Substitutions in an antibody Fv designed against an Achromobacter GrlR family protein

The target was a GrlR family regulatory protein from Achromobacter. Its site combined strands bearing nonpolar side chains and an aspartate with neighbouring proline-rich loops.

Target sequence: MLNGLWHLVFQVPGDHGGGAVVIDGGKALGGDAACTYIGKITEQDGEVSGELAIRYVNRAFPPLIPQLPNYTVVVIGRLDGKSLKLVGTLPGVPGAPEISITGTKHTDL

Starting Fv: VH: EVQLVESGGGLVQPGGSLRLSCAASGFKVSYSTMSWVRQAPGKGLEWVASILLWLGIIDYADSVKGRFTISADTSKNTAYLQMNSLRAEDTAVYYCARTGFFGYAMDLWGQGTLVTVSS VL: DIQMTQSPSSLSASVGDRVTITCRASQDIDYELAWYQQKPGKAPKLLIYSASILQSGVPSRFSGSGSGTDFTLTISSLQPEDFATYYCQQYYSNPKTFGQGTKVEIK

All structures and binding outcomes described here were computed by a predictive model rather than measured. Binder residues are marked heavy or light and numbered sequentially along each chain; unmarked residues belong to the target. Each round was compared with the reference, the best design up to then.

Round 1 changed heavy glycine 100 to phenylalanine, heavy phenylalanine 102 to tyrosine, heavy glycine 103 to asparagine and heavy tyrosine 104 to phenylalanine. The model indicated a greatly weakened interface. In the reference, heavy Phe102 lay against Phe10, Gln11, Val12, Asp15, His16, Leu64 and Ile65, and heavy Tyr104 hydrogen-bonded to the Pro63 backbone. The variant could not be placed reliably, leaving the cause unresolved.

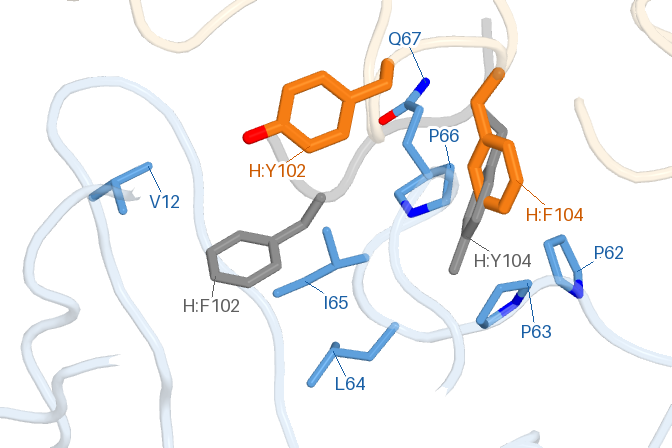
Heavy phenylalanine 102 to tyrosine and heavy tyrosine 104 to phenylalanine, overlaid on the reference pose near Val12, Pro63 and Ile65, with old side chains gray, new ones orange and target residues blue. In every panel, a dashed line is a polar contact in that particular model; some don't hold up in repeat predictions, and the text doesn't count them.

Round 2 changed only heavy glycine 103 to asparagine. There was reason to expect much weaker binding. The glycine had grazed Asp15 and Pro66, and the variant had no dependable binding mode. This turn of CDR-H3 may have lacked room for asparagine.

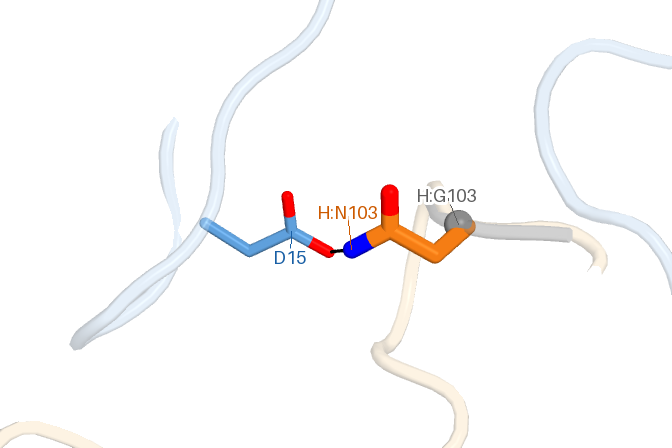
Heavy glycine 103 to asparagine, beside Asp15.

Round 3 changed heavy leucine 55 to glycine, heavy arginine 98 to phenylalanine, heavy phenylalanine 101 to leucine and light serine 50 to threonine. Were these substitutions made, binding would probably be severely compromised, the model suggested. Heavy Leu55 had rested on Gln67, heavy Arg98 had hydrogen-bonded to the Gly14 backbone, and heavy Phe101 had covered Val12, Ile65, Pro97 and Ile99. No credible complex emerged to show which mattered.

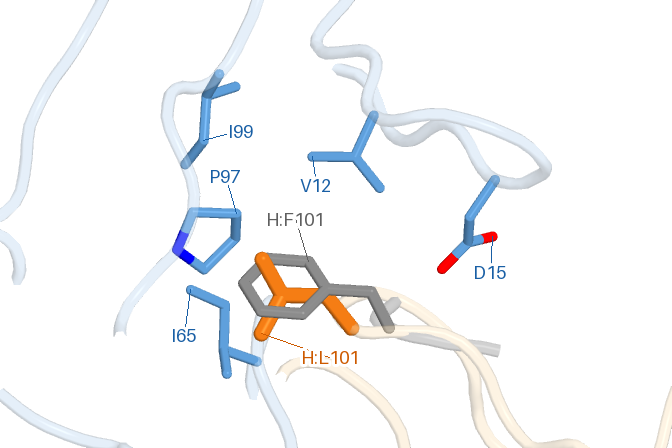
Heavy phenylalanine 101 to leucine, among Val12, Ile65, Pro97 and Ile99.

Round 4 changed heavy lysine 28 to isoleucine. The prediction classified it as affinity-enhancing. Lysine had only skimmed Pro13, whereas isoleucine packed against it, plausibly because a branched hydrocarbon suited the nonpolar proline ring. Heavy Tyr31 also gained a hydrogen bond to the Gly95 backbone. This variant became the reference.

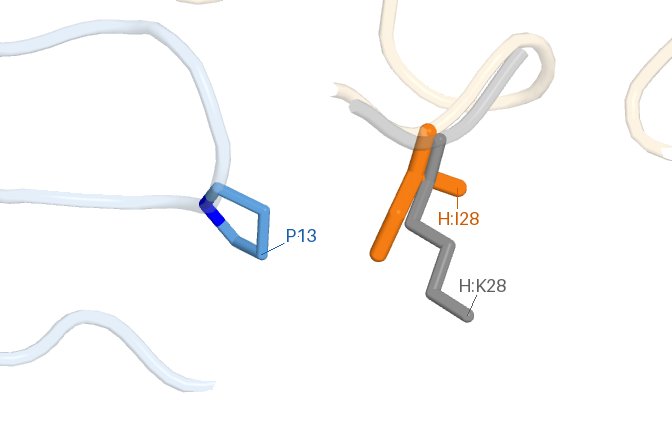
Heavy lysine 28 to isoleucine, beside Pro13.

Round 5 changed heavy glycine 26 to arginine, heavy leucine 55 to serine, heavy phenylalanine 101 to tyrosine and heavy phenylalanine 102 to serine. With these applied, binding was predicted to fall sharply. No reliable pose was found. Serine could hardly have replaced the broad nonpolar contact of heavy Phe102, although that substitution was not isolated.

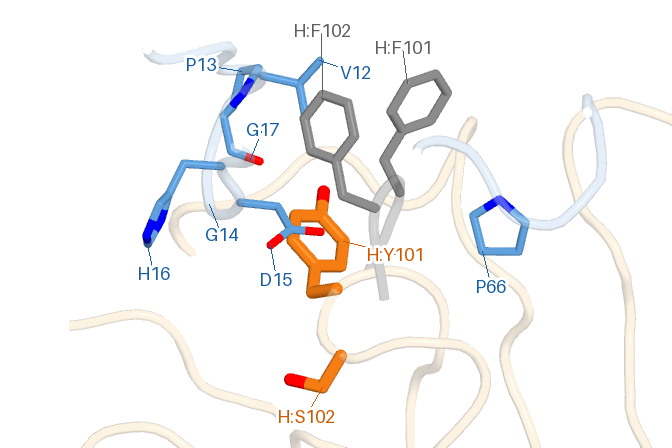
Heavy phenylalanine 102 to serine and heavy phenylalanine 101 to tyrosine, overlaid on the reference pose near Val12, Asp15 and His16.

Round 6 changed heavy threonine 33 to isoleucine. Carrying it, the binder was expected to attach less firmly. Threonine had made no lasting target contact, and isoleucine merely brushed Gln67, which did not explain the decline.

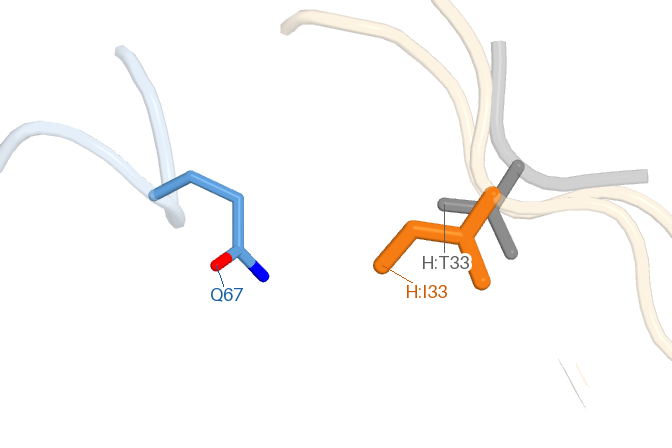
Heavy threonine 33 to isoleucine, beside Gln67.

Round 7 changed heavy threonine 33 to isoleucine, heavy glycine 103 to serine and light isoleucine 53 to phenylalanine. The model reported a much weaker interface. Light Phe53 reached Phe61, which the isoleucine no longer held steadily in this reference, but both heavy substitutions made only marginal contacts, and heavy Tyr31 lost its bond to Gly95. These small changes did not account for so large a loss.

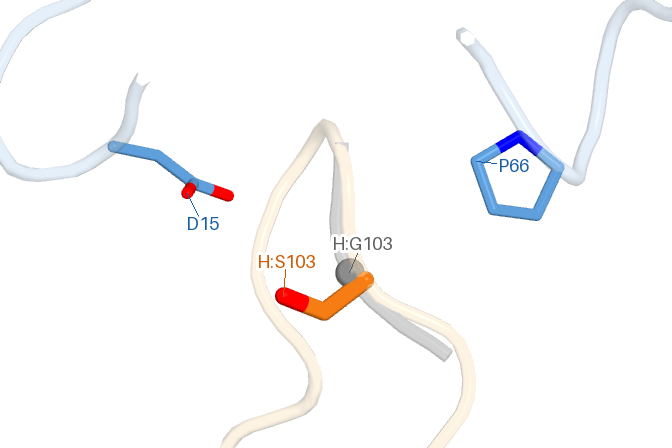
Heavy glycine 103 to serine, near Asp15 and Pro66.

Round 8 changed heavy tyrosine 104 to valine, light serine 52 to arginine and light isoleucine 53 to phenylalanine. There were grounds to expect much stronger binding. Heavy Val104 kept Pro62 and Pro66 while giving up Pro63, and heavy Tyr31 again lost its bond. Two idle positions engaged: light Arg52 hydrogen-bonded to the Ala60 backbone, and light Phe53 met Phe61. A long hydrogen-bond donor and an aromatic partner plausibly suited this loop, though their contributions were not separable from the valine's. All three were carried forward.

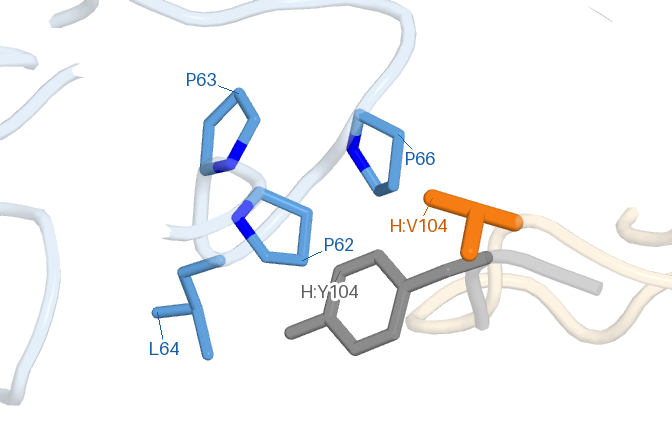
Heavy tyrosine 104 to valine, near Pro62, Pro63, Leu64 and Pro66.

Round 9 changed heavy threonine 33 to isoleucine, heavy glycine 103 to serine and light glutamate 32 to aspartate. Were these made, predicted binding would be essentially untouched. The heavy substitutions again made glancing contacts, and light position 32 remained disengaged. Heavy Trp54 gained packing against Leu68, perhaps offset by heavy Asp107 approaching the similarly charged Asp15. The reference was retained.

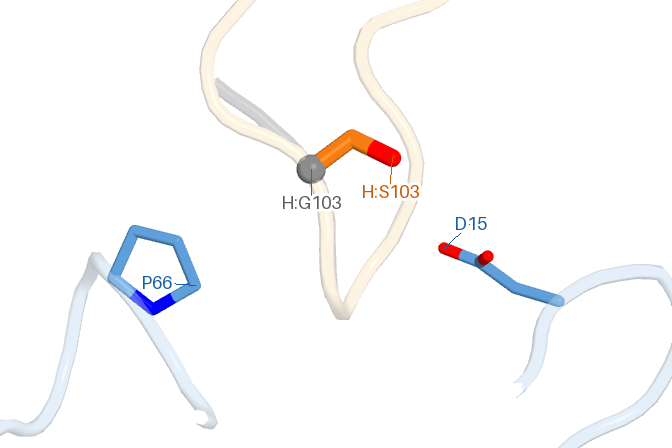
Heavy glycine 103 to serine, with Asp15 and Pro66.

Round 10 changed heavy phenylalanine 101 to leucine, heavy valine 104 to tyrosine, light arginine 52 to lysine and light phenylalanine 53 to leucine. The computed classification was strongly affinity-reducing. Heavy Leu101 no longer reached Ile65 or Ile99, and light Lys52 lost the Ala60 bond. These losses apparently outweighed the bond from heavy Tyr104 to Pro63, even with light Leu53 still against Phe61.

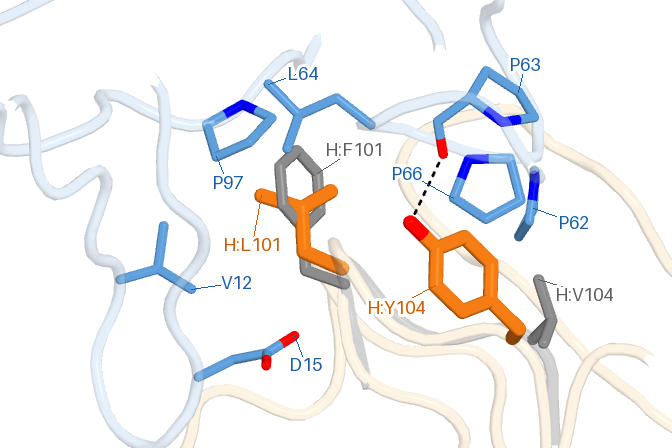
Heavy phenylalanine 101 to leucine and heavy valine 104 to tyrosine, near Val12, Pro62, Pro63 and Pro97.

Round 11 changed heavy tyrosine 31 to methionine, heavy phenylalanine 102 to tryptophan, heavy valine 104 to isoleucine and light arginine 52 to phenylalanine. Once these were applied, modelled binding dropped steeply. The pose was too uncertain to assign contacts. Tryptophan may have overfilled the space around heavy Phe102, and phenylalanine could not donate arginine's hydrogen bond to Ala60.

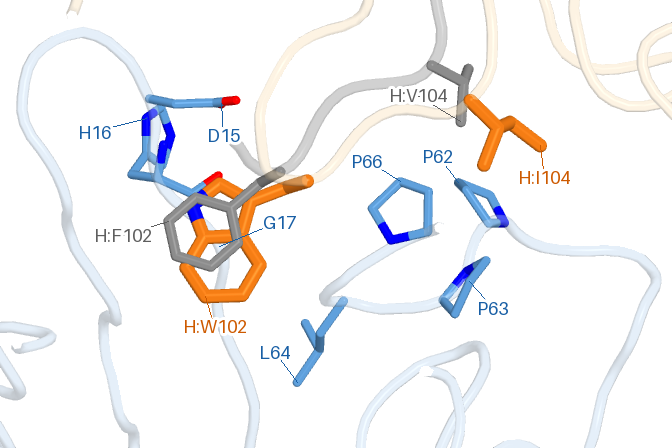
Heavy phenylalanine 102 to tryptophan and heavy valine 104 to isoleucine, near His16, Pro62 and Leu64.

Round 12 changed heavy tyrosine 31 to alanine, heavy threonine 33 to isoleucine, heavy isoleucine 57 to lysine and heavy glycine 103 to serine. So substituted, the binder was predicted to attach more firmly. Heavy Ala31 kept the Pro97 contact without a ring, heavy Ile33 now packed against Gln67, and heavy Lys57 lost a faint contact there. Heavy Ser103 still grazed Asp15 and Pro66. Heavy Trp54 gained contacts with Ile65, Gln67 and Leu68, so better seating of its ring may explain the improvement. All four were kept, including the isoleucine that had been unfavourable alone.

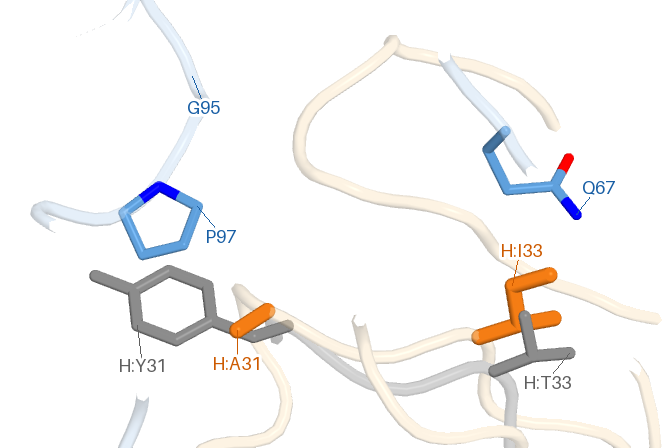
Heavy tyrosine 31 to alanine and heavy threonine 33 to isoleucine, near Gln67, Gly95 and Pro97.

Round 13 changed light serine 50 to leucine. According to the model, this greatly weakened the interface. Serine had scarcely reached Pro62, whereas leucine pressed against both Phe61 and Pro62. The contacts alone did not explain the loss, though added bulk may have hindered neighbouring residues.

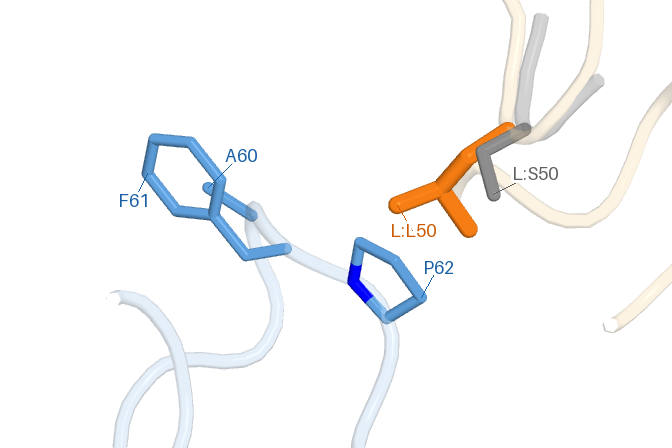
Light serine 50 to leucine, near Ala60, Phe61 and Pro62.

Round 14 changed heavy tryptophan 54 to phenylalanine, heavy arginine 98 to serine and light phenylalanine 53 to arginine. Much weaker binding was to be expected. Heavy Phe54 kept Leu68 and Val93 but lost Ile65, Gln67, Gly95 and Ala96, consistent with its smaller ring. Heavy Ser98 lost the Gly14 bond, and light Arg53 left Phe61. The binder shifted, with CDR-H1 trading Pro13, Gly14 and Pro97 for Pro94 and Gly95.

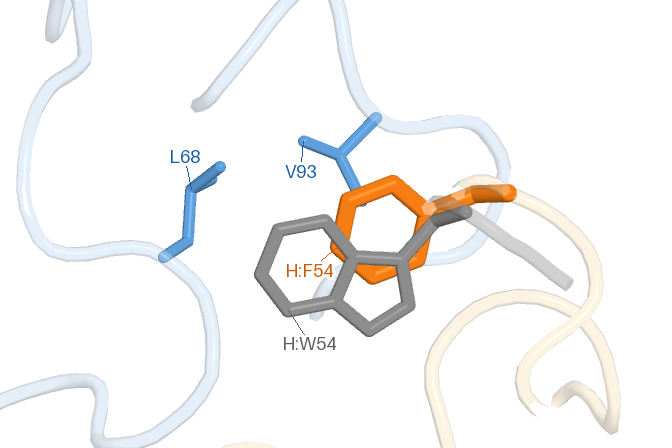
Heavy tryptophan 54 to phenylalanine, near Leu68 and Val93, with the reference binder overlaid on the new pose.

Round 15 changed heavy valine 104 to threonine, light tyrosine 49 to aspartate, light serine 50 to arginine and light arginine 52 to aspartate. Were these introduced, binding would probably be badly impaired, by the model's estimate. Light Arg50 bonded to the Arg59 backbone and lay against Phe61 and Pro62, while light position 49 stayed out of contact. The more polar heavy Thr104 lost Pro62 and light Asp52 lost Ala60, losses that may have compounded crowding at light position 50.

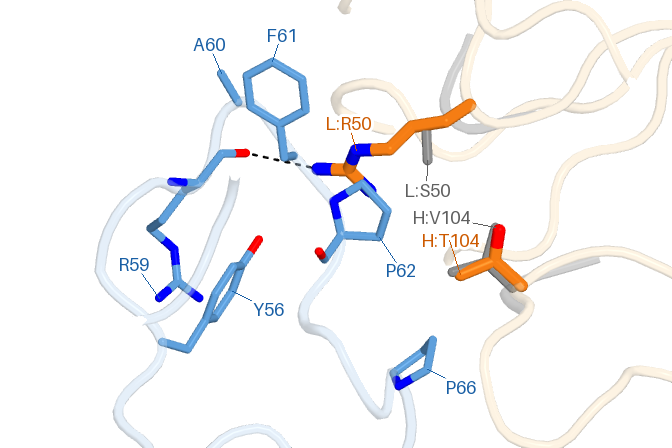
Light serine 50 to arginine and heavy valine 104 to threonine, near Arg59, Phe61, Pro62 and Pro66.

Round 16 changed heavy leucine 52 to isoleucine, heavy glycine 100 to leucine, heavy phenylalanine 102 to leucine and light serine 50 to tyrosine. The prediction classed the set as strongly affinity-reducing. Heavy Leu102 kept only Asp15 and His16, and heavy Gly26 and heavy Arg98 lost their Gly14 bonds. Heavy Ile52 retained Gln67, heavy Leu100 met Asp15, and light Tyr50 bonded to Tyr56 and Arg59, apparently without compensating.

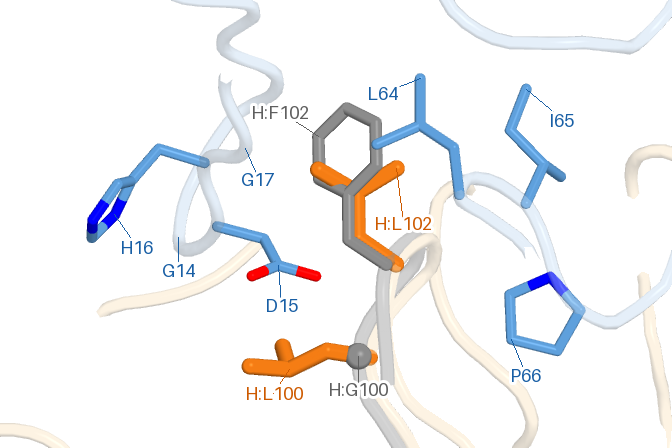
Heavy phenylalanine 102 to leucine and heavy glycine 100 to leucine, near Gly14, Asp15, His16 and Ile65.

Round 17 changed heavy phenylalanine 27 to tyrosine, heavy leucine 52 to phenylalanine, heavy phenylalanine 101 to tyrosine and heavy serine 103 to alanine. With these in place, computed binding went down sharply. Each position kept its contacts, although heavy Trp54 and heavy Leu55 lost Gln67. Crowding by heavy Phe52, or the heavy Tyr101 hydroxyl in nonpolar surroundings, may have contributed.

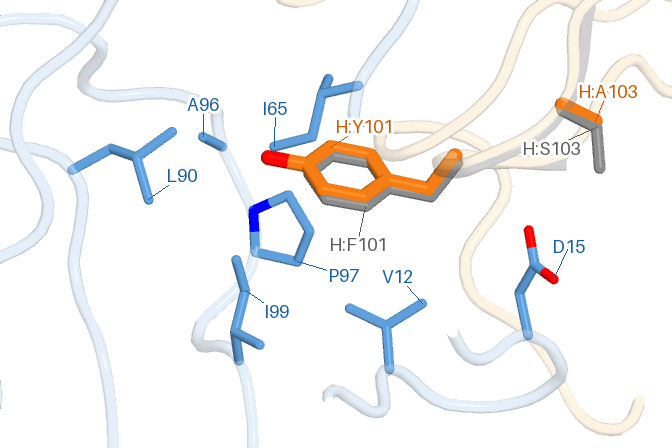
Heavy phenylalanine 101 to tyrosine and heavy serine 103 to alanine, near Val12, Asp15, Ile65 and Ile99.

Round 18 changed heavy phenylalanine 101 to methionine, heavy serine 103 to proline, light arginine 52 to serine and light phenylalanine 53 to leucine. Bearing these, the binder was expected to attach far less firmly. No trustworthy pose remained. The set removed two contacting rings and the donor to Ala60, and proline may have distorted CDR-H3.

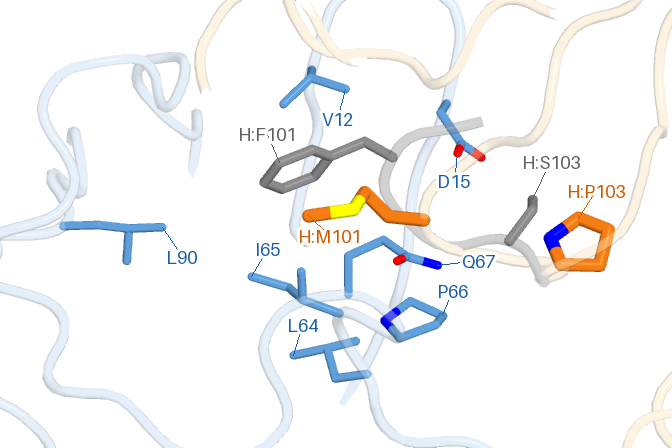
Heavy phenylalanine 101 to methionine and heavy serine 103 to proline, overlaid on the reference pose near Val12, Asp15, Ile65 and Pro66.

The best design came from round 12 and included the substitutions of rounds 4 and 8. It was predicted to bind far better than the starting Fv, with a confidently modelled interface.

Final Fv: VH: EVQLVESGGGLVQPGGSLRLSCAASGFIVSASIMSWVRQAPGKGLEWVASILLWLGKIDYADSVKGRFTISADTSKNTAYLQMNSLRAEDTAVYYCARTGFFSVAMDLWGQGTLVTVSS VL: DIQMTQSPSSLSASVGDRVTITCRASQDIDYELAWYQQKPGKAPKLLIYSARFLQSGVPSRFSGSGSGTDFTLTISSLQPEDFATYYCQQYYSNPKTFGQGTKVEIK

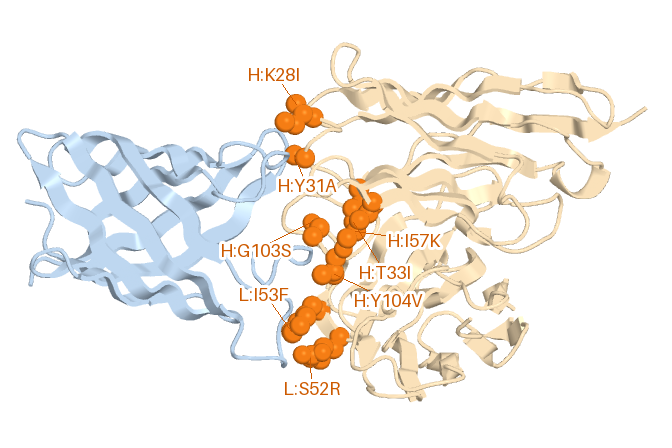
The final complex, with the target pale blue, the binder pale orange and side chains differing from the start as orange spheres.

The predictions favoured an aromatic centre: phenylalanines at heavy positions 101 and 102 on the nonpolar surface around Val12 and Ile65, with backbone bonds to Asp15, and heavy Trp54 spanning the loops bearing Leu68 and Val93. Every replacement of these fared poorly, though always alongside other substitutions. Around them, the favoured design set nonpolar side chains against target rings, with heavy Ile28 on Pro13, heavy Ala31 on Pro97, heavy Val104 on Pro62 and Pro66, and light Phe53 on Phe61. Aliphatic residues at heavy positions 33, 52 and 55 flanked Gln67, while heavy Arg98 and light Arg52 donated hydrogen bonds to the target backbone. Only heavy Ile28 was shown to improve predicted binding by itself.

The predictions also favoured small residues in two places, glycine or serine at heavy position 103 and serine at light position 50. They argued against asparagine at the former and bulk at the latter, even when the larger side chain added contacts.